# Minibinder mutations against RNA polymerase subunit sigma-24

The target is RNA polymerase subunit sigma-24 from Bacillota.

Target sequence: MEKRELIGLVQKDETSLTELYNVYFPRINNYVHYRVADYHDAEDLVSQILEKVFTKSHSYQENKAPFSVWLFRIARNTITDYYRSRKGVHNISLDGYTRDIVAREPEPAEIVELNELQHHLLKAIASLSQREQEIIALKFWSDLSNREIARLVGISESNTGVILFRAMRQLRLILASQGMCIYE

Starting binder sequence: SAKKFKRLAKRFLKRIKKIYKELVDAGGDPGEVEDWKNVGEELQDSFNEVEDLVNTQPDSEELRDTVETLIIILLLALIFVQSALRRAQ

Structure prediction before any mutation:
Amino acid sequence: MEKRELIGLVQKDETSLTELYNVYFPRINNYVHYRVADYHDAEDLVSQILEKVFTKSHSYQENKAPFSVWLFRIARNTITDYYRSRKGVHNISLDGYTRDIVAREPEPAEIVELNELQHHLLKAIASLSQREQEIIALKFWSDLSNREIARLVGISESNTGVILFRAMRQLRLILASQGMCIYE
Amino acid sequence: SAKKFKRLAKRFLKRIKKIYKELVDAGGDPGEVEDWKNVGEELQDSFNEVEDLVNTQPDSEELRDTVETLIIILLLALIFVQSALRRAQ
């Protein structure tokens, strides 16, 4: 469904709000669960974000920001407030993803290799700056374009691209230095 | 070479599709993983398109960086899909 059709539907009736959430809920849910390690806190934050989106949807102004940027600004601000109340916690937590990768089942050698690559990638991401980690999260978990990320974070589109390029290069170098040769 | 990365990408996509089926069987919302399944399929097609170029230009650093970036994207997609399955259980 095109963005313009979604915005028109959100502003006009409740059926449109249901369709909007079907498109954006998975993206918001995934972004929050990436940013917030505690499962129950993440679920509470998703609910708070959805409530804010519903109550503020009539105030959305298309001429001020794309809908996806407006939506993720609410999500990002809600997560920021959560971490501000917990003082001193500012890193993206990857513990939930690490647990899934270290699966309990015995696996063929090819699956063990994949799990090791995933584990090393998660460790490499955790070693990046907070700005790099946030931009990676927005790019890959929230499905935002570089332009949308730039608008959300308050930097230029070209600077977003530079940061993302450098972060991806750093990830490749870290994985190579750990003996995980991605390209032979 | 590109064939090894193409094989790895195919394995990632197969794993993503299996997790997608397990999520549906568990009663979860397949929308959480369907976008990533589609991304995986598009990435596999991208590996098919670049395979001939990599084989004819094995020393190209630009193609090497592209292939490595595609593999990182697939690893991220797999991590995400596995997490979505865990949340549905």

All structures and mutation effects here are inferred from computed predictions rather than measured.

## F80Y

Q: What does F80Y, in helix 3 of the starting binder, do?

A: Predicted binding is about the same. Both rings rest against target W141, and tyrosine also reaches target N30, which loses its hydrogen bond to binder R87. The starting design remains the parent, the best so far on which each new design is built.

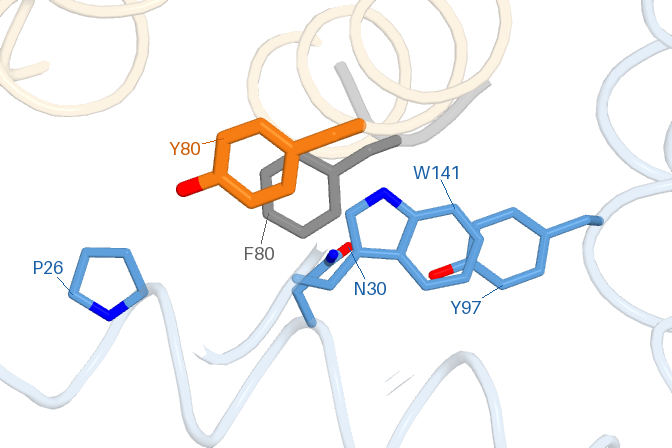
F80Y is shown with the old side chain in gray, the new one in orange, and target P26, N30, Y97 and W141 in blue. These views use one predicted model apiece and draw its polar contacts as dashes; a bond that most other predictions lack is treated as absent in the text.

## L78F

Q: How does L78F in helix 3 fare?

A: It is predicted to diminish binding, so L78 stays. Leucine lies against target Q118. A bulkier ring may fit poorly there, but its position cannot be modelled reliably.

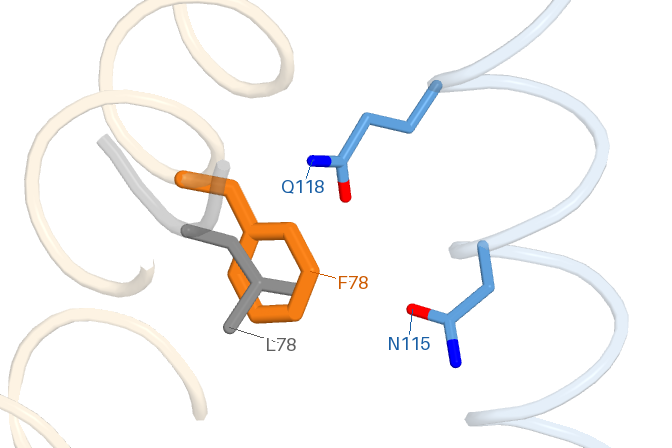
L78F is shown with target N115 and Q118.

## L76F/S83E

Q: What follows from pairing L76F and S83E in helix 3?

A: Expected binding hardly changes, and the parent stays. Binder L76 sits against hydrophobic target L121, F140 and W141, and binder S83 meets target Y97. The new side chains are placed too uncertainly to explain the result.

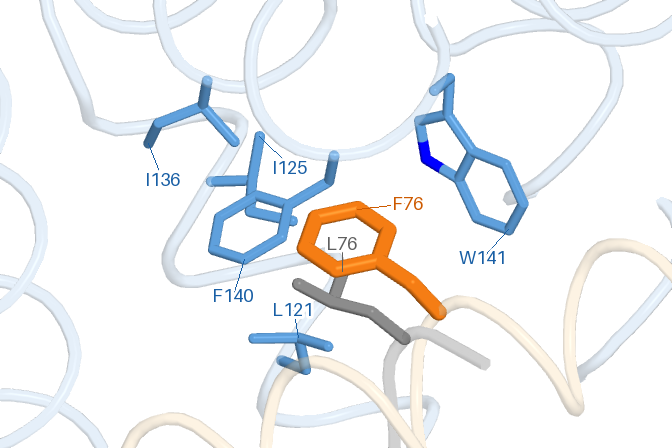
L76F is shown with target L121, I125, I136, F140 and W141.

## D35Y

Q: What happens with D35Y in helix 2?

A: This design is expected to be a much stronger binder and becomes the parent. Aspartate only grazes target R27, whereas tyrosine lies against target P26, R27 and W141, so the gain probably comes from covering more surface. Binder W36 also gains contact with target W141.

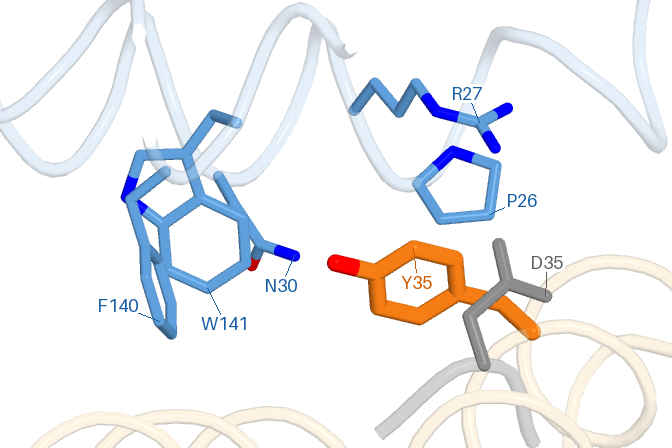
D35Y is shown with target P26, R27, N30, F140 and W141.

## Y35Q

Q: How does Y35Q, at the same position, compare?

A: A weaker binder is expected, so Y35 is kept. Glutamine still touches target P26 and hydrogen-bonds to target N30, but gives up R27 and W141. That polar bond apparently cannot replace the ring's broad contact.

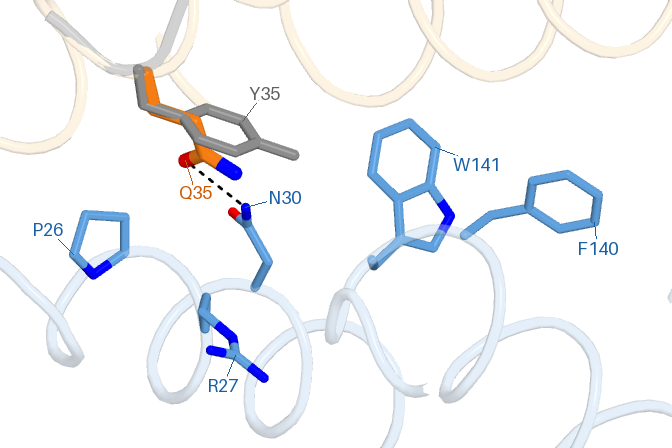
Y35Q is shown with target P26, R27, N30, F140 and W141.

## R11Y/G31H

Q: What do R11Y in helix 1 and G31H in helix 2 do together?

A: They are predicted to diminish binding and are dropped. Tyrosine keeps contact with target E110 and L114 but loses arginine's salt bridges to target E110 and E113 and its hydrogen bond to the E110 backbone. Histidine leans on target N22, which glycine scarcely reaches. The lost charge pairing may matter, but either mutation could be responsible.

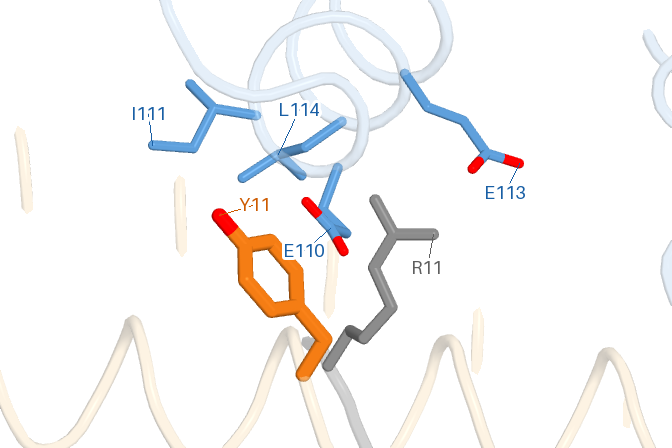
R11Y is shown with target E110, I111, E113 and L114.

## S83E

Q: What does S83E in helix 3 do alone, on the parent carrying Y35?

A: This design is expected to be a weaker binder, so S83 stays. Serine touches target Y97 and hydrogen-bonds to target D100, while glutamate finds no lasting partner. Repulsion from D100 is plausible, but the neutral L76F/S83E result suggests that any penalty depends on the surrounding sequence.

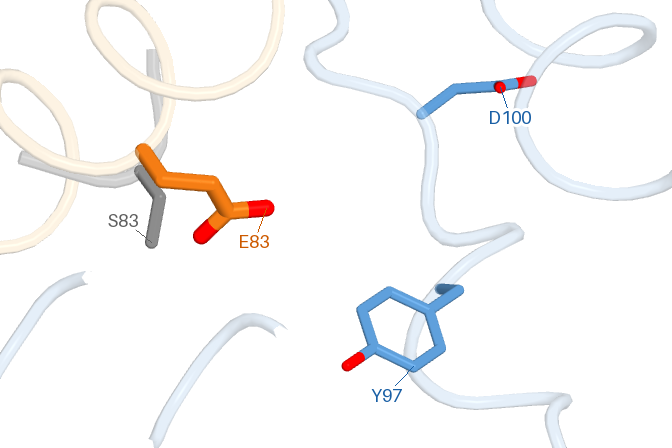
S83E is shown with target Y97 and D100.

## F80K

Q: What is the effect of F80K in helix 3?

A: It is predicted to boost binding greatly, giving a new parent. Phenylalanine contacts target N30, Y34, Y97 and W141. Lysine still lies along W141, and adds a salt bridge to target D143 and a hydrogen bond to the backbone of target F140. A flexible carbon chain with a charged tip seems to suit this site better than either ring. Binder Y35 also trades its contacts with target R27 and W141 for a hydrogen bond to D143.

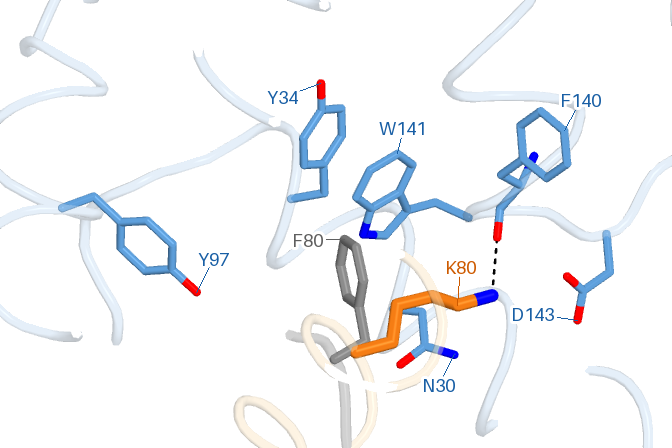
F80K is shown with target N30, Y34, Y97, F140, W141 and D143.

## F12I/E68M

Q: How does F12I in helix 1 fare alongside E68M in helix 3?

A: The pair is predicted to boost binding, and both mutations join the parent. Isoleucine retains little of phenylalanine's contact with target L114. Methionine gives up glutamate's salt bridge to target R172 but stays against that residue and reaches target M180, as binder F5 now does too. Hydrophobic packing around M180 may explain the gain, though neither mutation is tested alone.

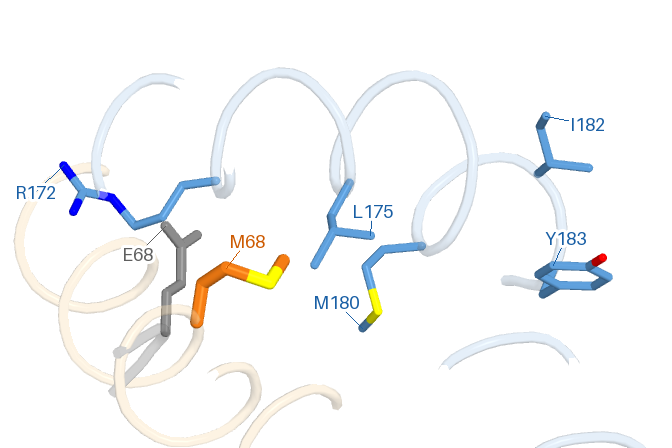
E68M is shown with target R172, L175, M180, I182 and Y183.

## N38E/I79M

Q: What comes of N38E in helix 2 with I79M in helix 3?

A: Predicted binding stays level, and the parent is kept. Neither residue at binder position 38 steadily engages the target. Methionine adds target Y97 and L121 to isoleucine's partners, Q118 and L122, without evident benefit to the pair.

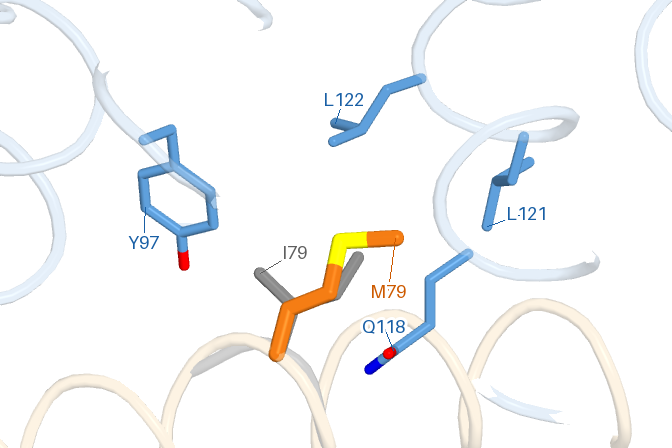
I79M is shown with target Y97, Q118, L121 and L122.

## G31L

Q: What does G31L in helix 2 change?

A: An equally strong binder is expected, roughly, so G31 stays. Glycine skims target N22 and P26, while leucine settles against target Y21 and N22. Losses elsewhere, including binder Y35's packing against target D143, may offset this.

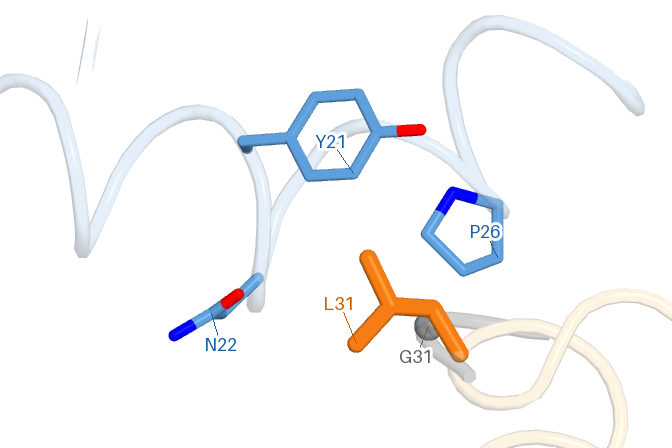
G31L is shown with target Y21, N22 and P26.

## D29E

Q: How does D29E, in the loop before helix 2, fare?

A: It leaves predicted binding essentially unchanged and is not kept. The longer acid loses aspartate's contact with target F25, and binder E32 also leaves that ring, suggesting that these contacts contribute little.

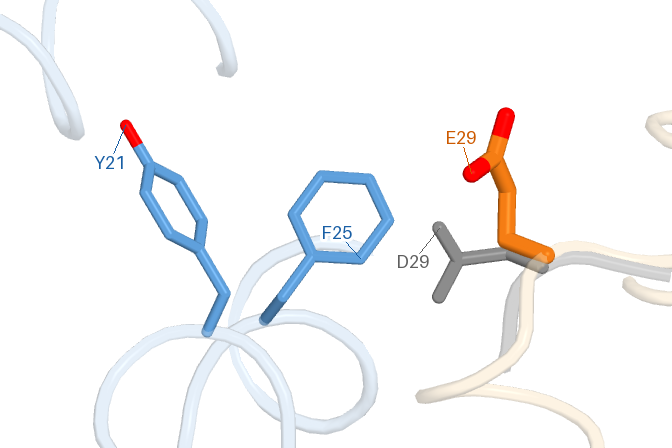
D29E is shown with target Y21 and F25.

## E32R/L76V

Q: What happens when E32R in helix 2 accompanies L76V in helix 3?

A: Expected binding is similar, so the parent stands. Glutamate touches target F25 and P26 and hydrogen-bonds to target N29, whereas arginine merely brushes P26. The shorter valine keeps target F140 and W141 but loses L121. New hydrogen bonds, from the binder's G31 backbone to target N22 and from binder Y35 to target N30, may compensate.

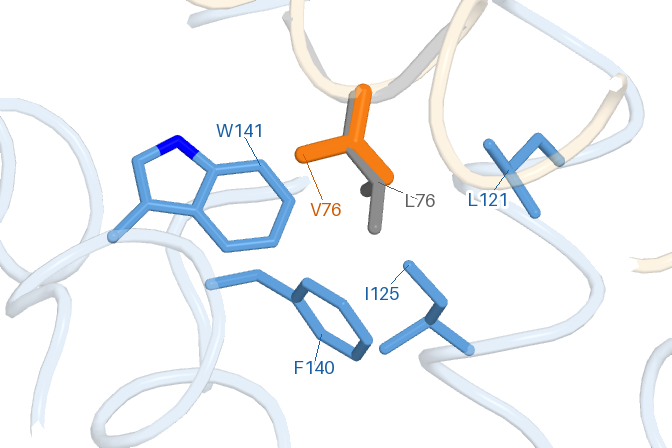
L76V is shown with target L121, I125, F140 and W141.

## D65Q

Q: What is the effect of D65Q in helix 3?

A: Little changes in predicted binding, and D65 stays. Aspartate forms a salt bridge with target R172, which neutral glutamine hardly contacts. The bridge seems dispensable, perhaps because water competes for both charges.

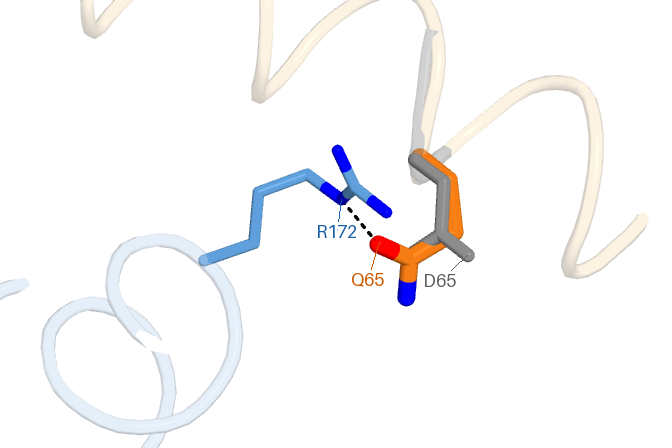
D65Q is shown with target R172.

## R11H

Q: How does R11H in helix 1 compare with the parent?

A: It is expected to bind about as well and is not carried forward. Histidine exchanges arginine's salt bridge to target E113 for packing against target E110 and L114. Arginine in this parent already lacks its bonds to E110, so there may be less to lose than in R11Y/G31H.

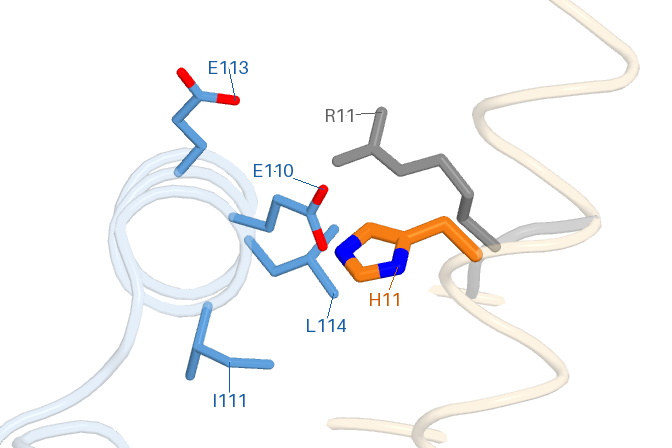
R11H is shown with target E110, I111, E113 and L114.

## W36Y

Q: What does W36Y in helix 2 do?

A: Predicted binding holds steady, and W36 is retained. Tyrosine hydrogen-bonds to target N30, which tryptophan only grazes. Contacts also shift elsewhere, with binder R87 leaving target N29, and no net advantage emerges.

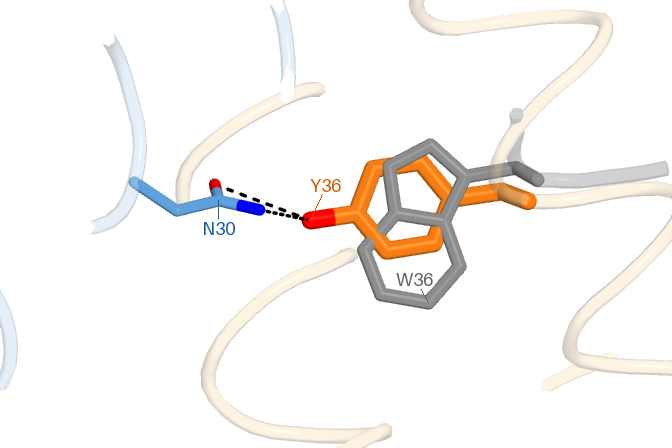
W36Y is shown with target N30.

## The resulting design

The best design carries F12I/D35Y/E68M/F80K and is expected to be a much stronger binder than the start.

Final binder sequence: SAKKFKRLAKRILKRIKKIYKELVDAGGDPGEVEYWKNVGEELQDSFNEVEDLVNTQPDSEELRDTVMTLIIILLLALIKVQSALRRAQ

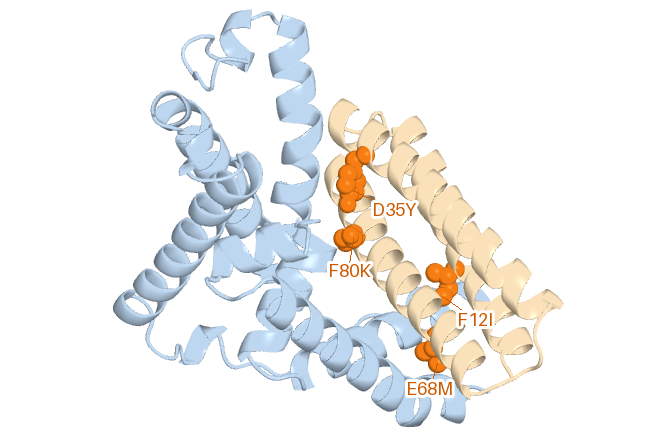
The whole complex shows the target in pale blue and the binder in pale orange, with the F12I/D35Y/E68M/F80K side chains as orange spheres.

## What this target wants from a binder

The predictions favor a hydrophobic face on helix 3, where binder I72, L75, L76, L78 and I79 cover a target surface that includes L117, L121, L122, F140 and W141. Binder T69 and Q82 flank it with hydrogen bonds to target R172 and Q118.

The largest predicted gains come from tyrosine at binder position 35, against target P26, and lysine at 80, running along target W141 to D143. Methionine at 68, near target M180, is favored together with isoleucine at 12.

The predictions argue against phenylalanine at binder position 78, aspartate or glutamine at 35, the R11Y/G31H pair and, in at least one background, glutamate at 83. The single substitutions tried at binder positions 11, 29, 31, 36 and 65 are tolerated without benefit, so an added contact alone does not ensure stronger predicted binding.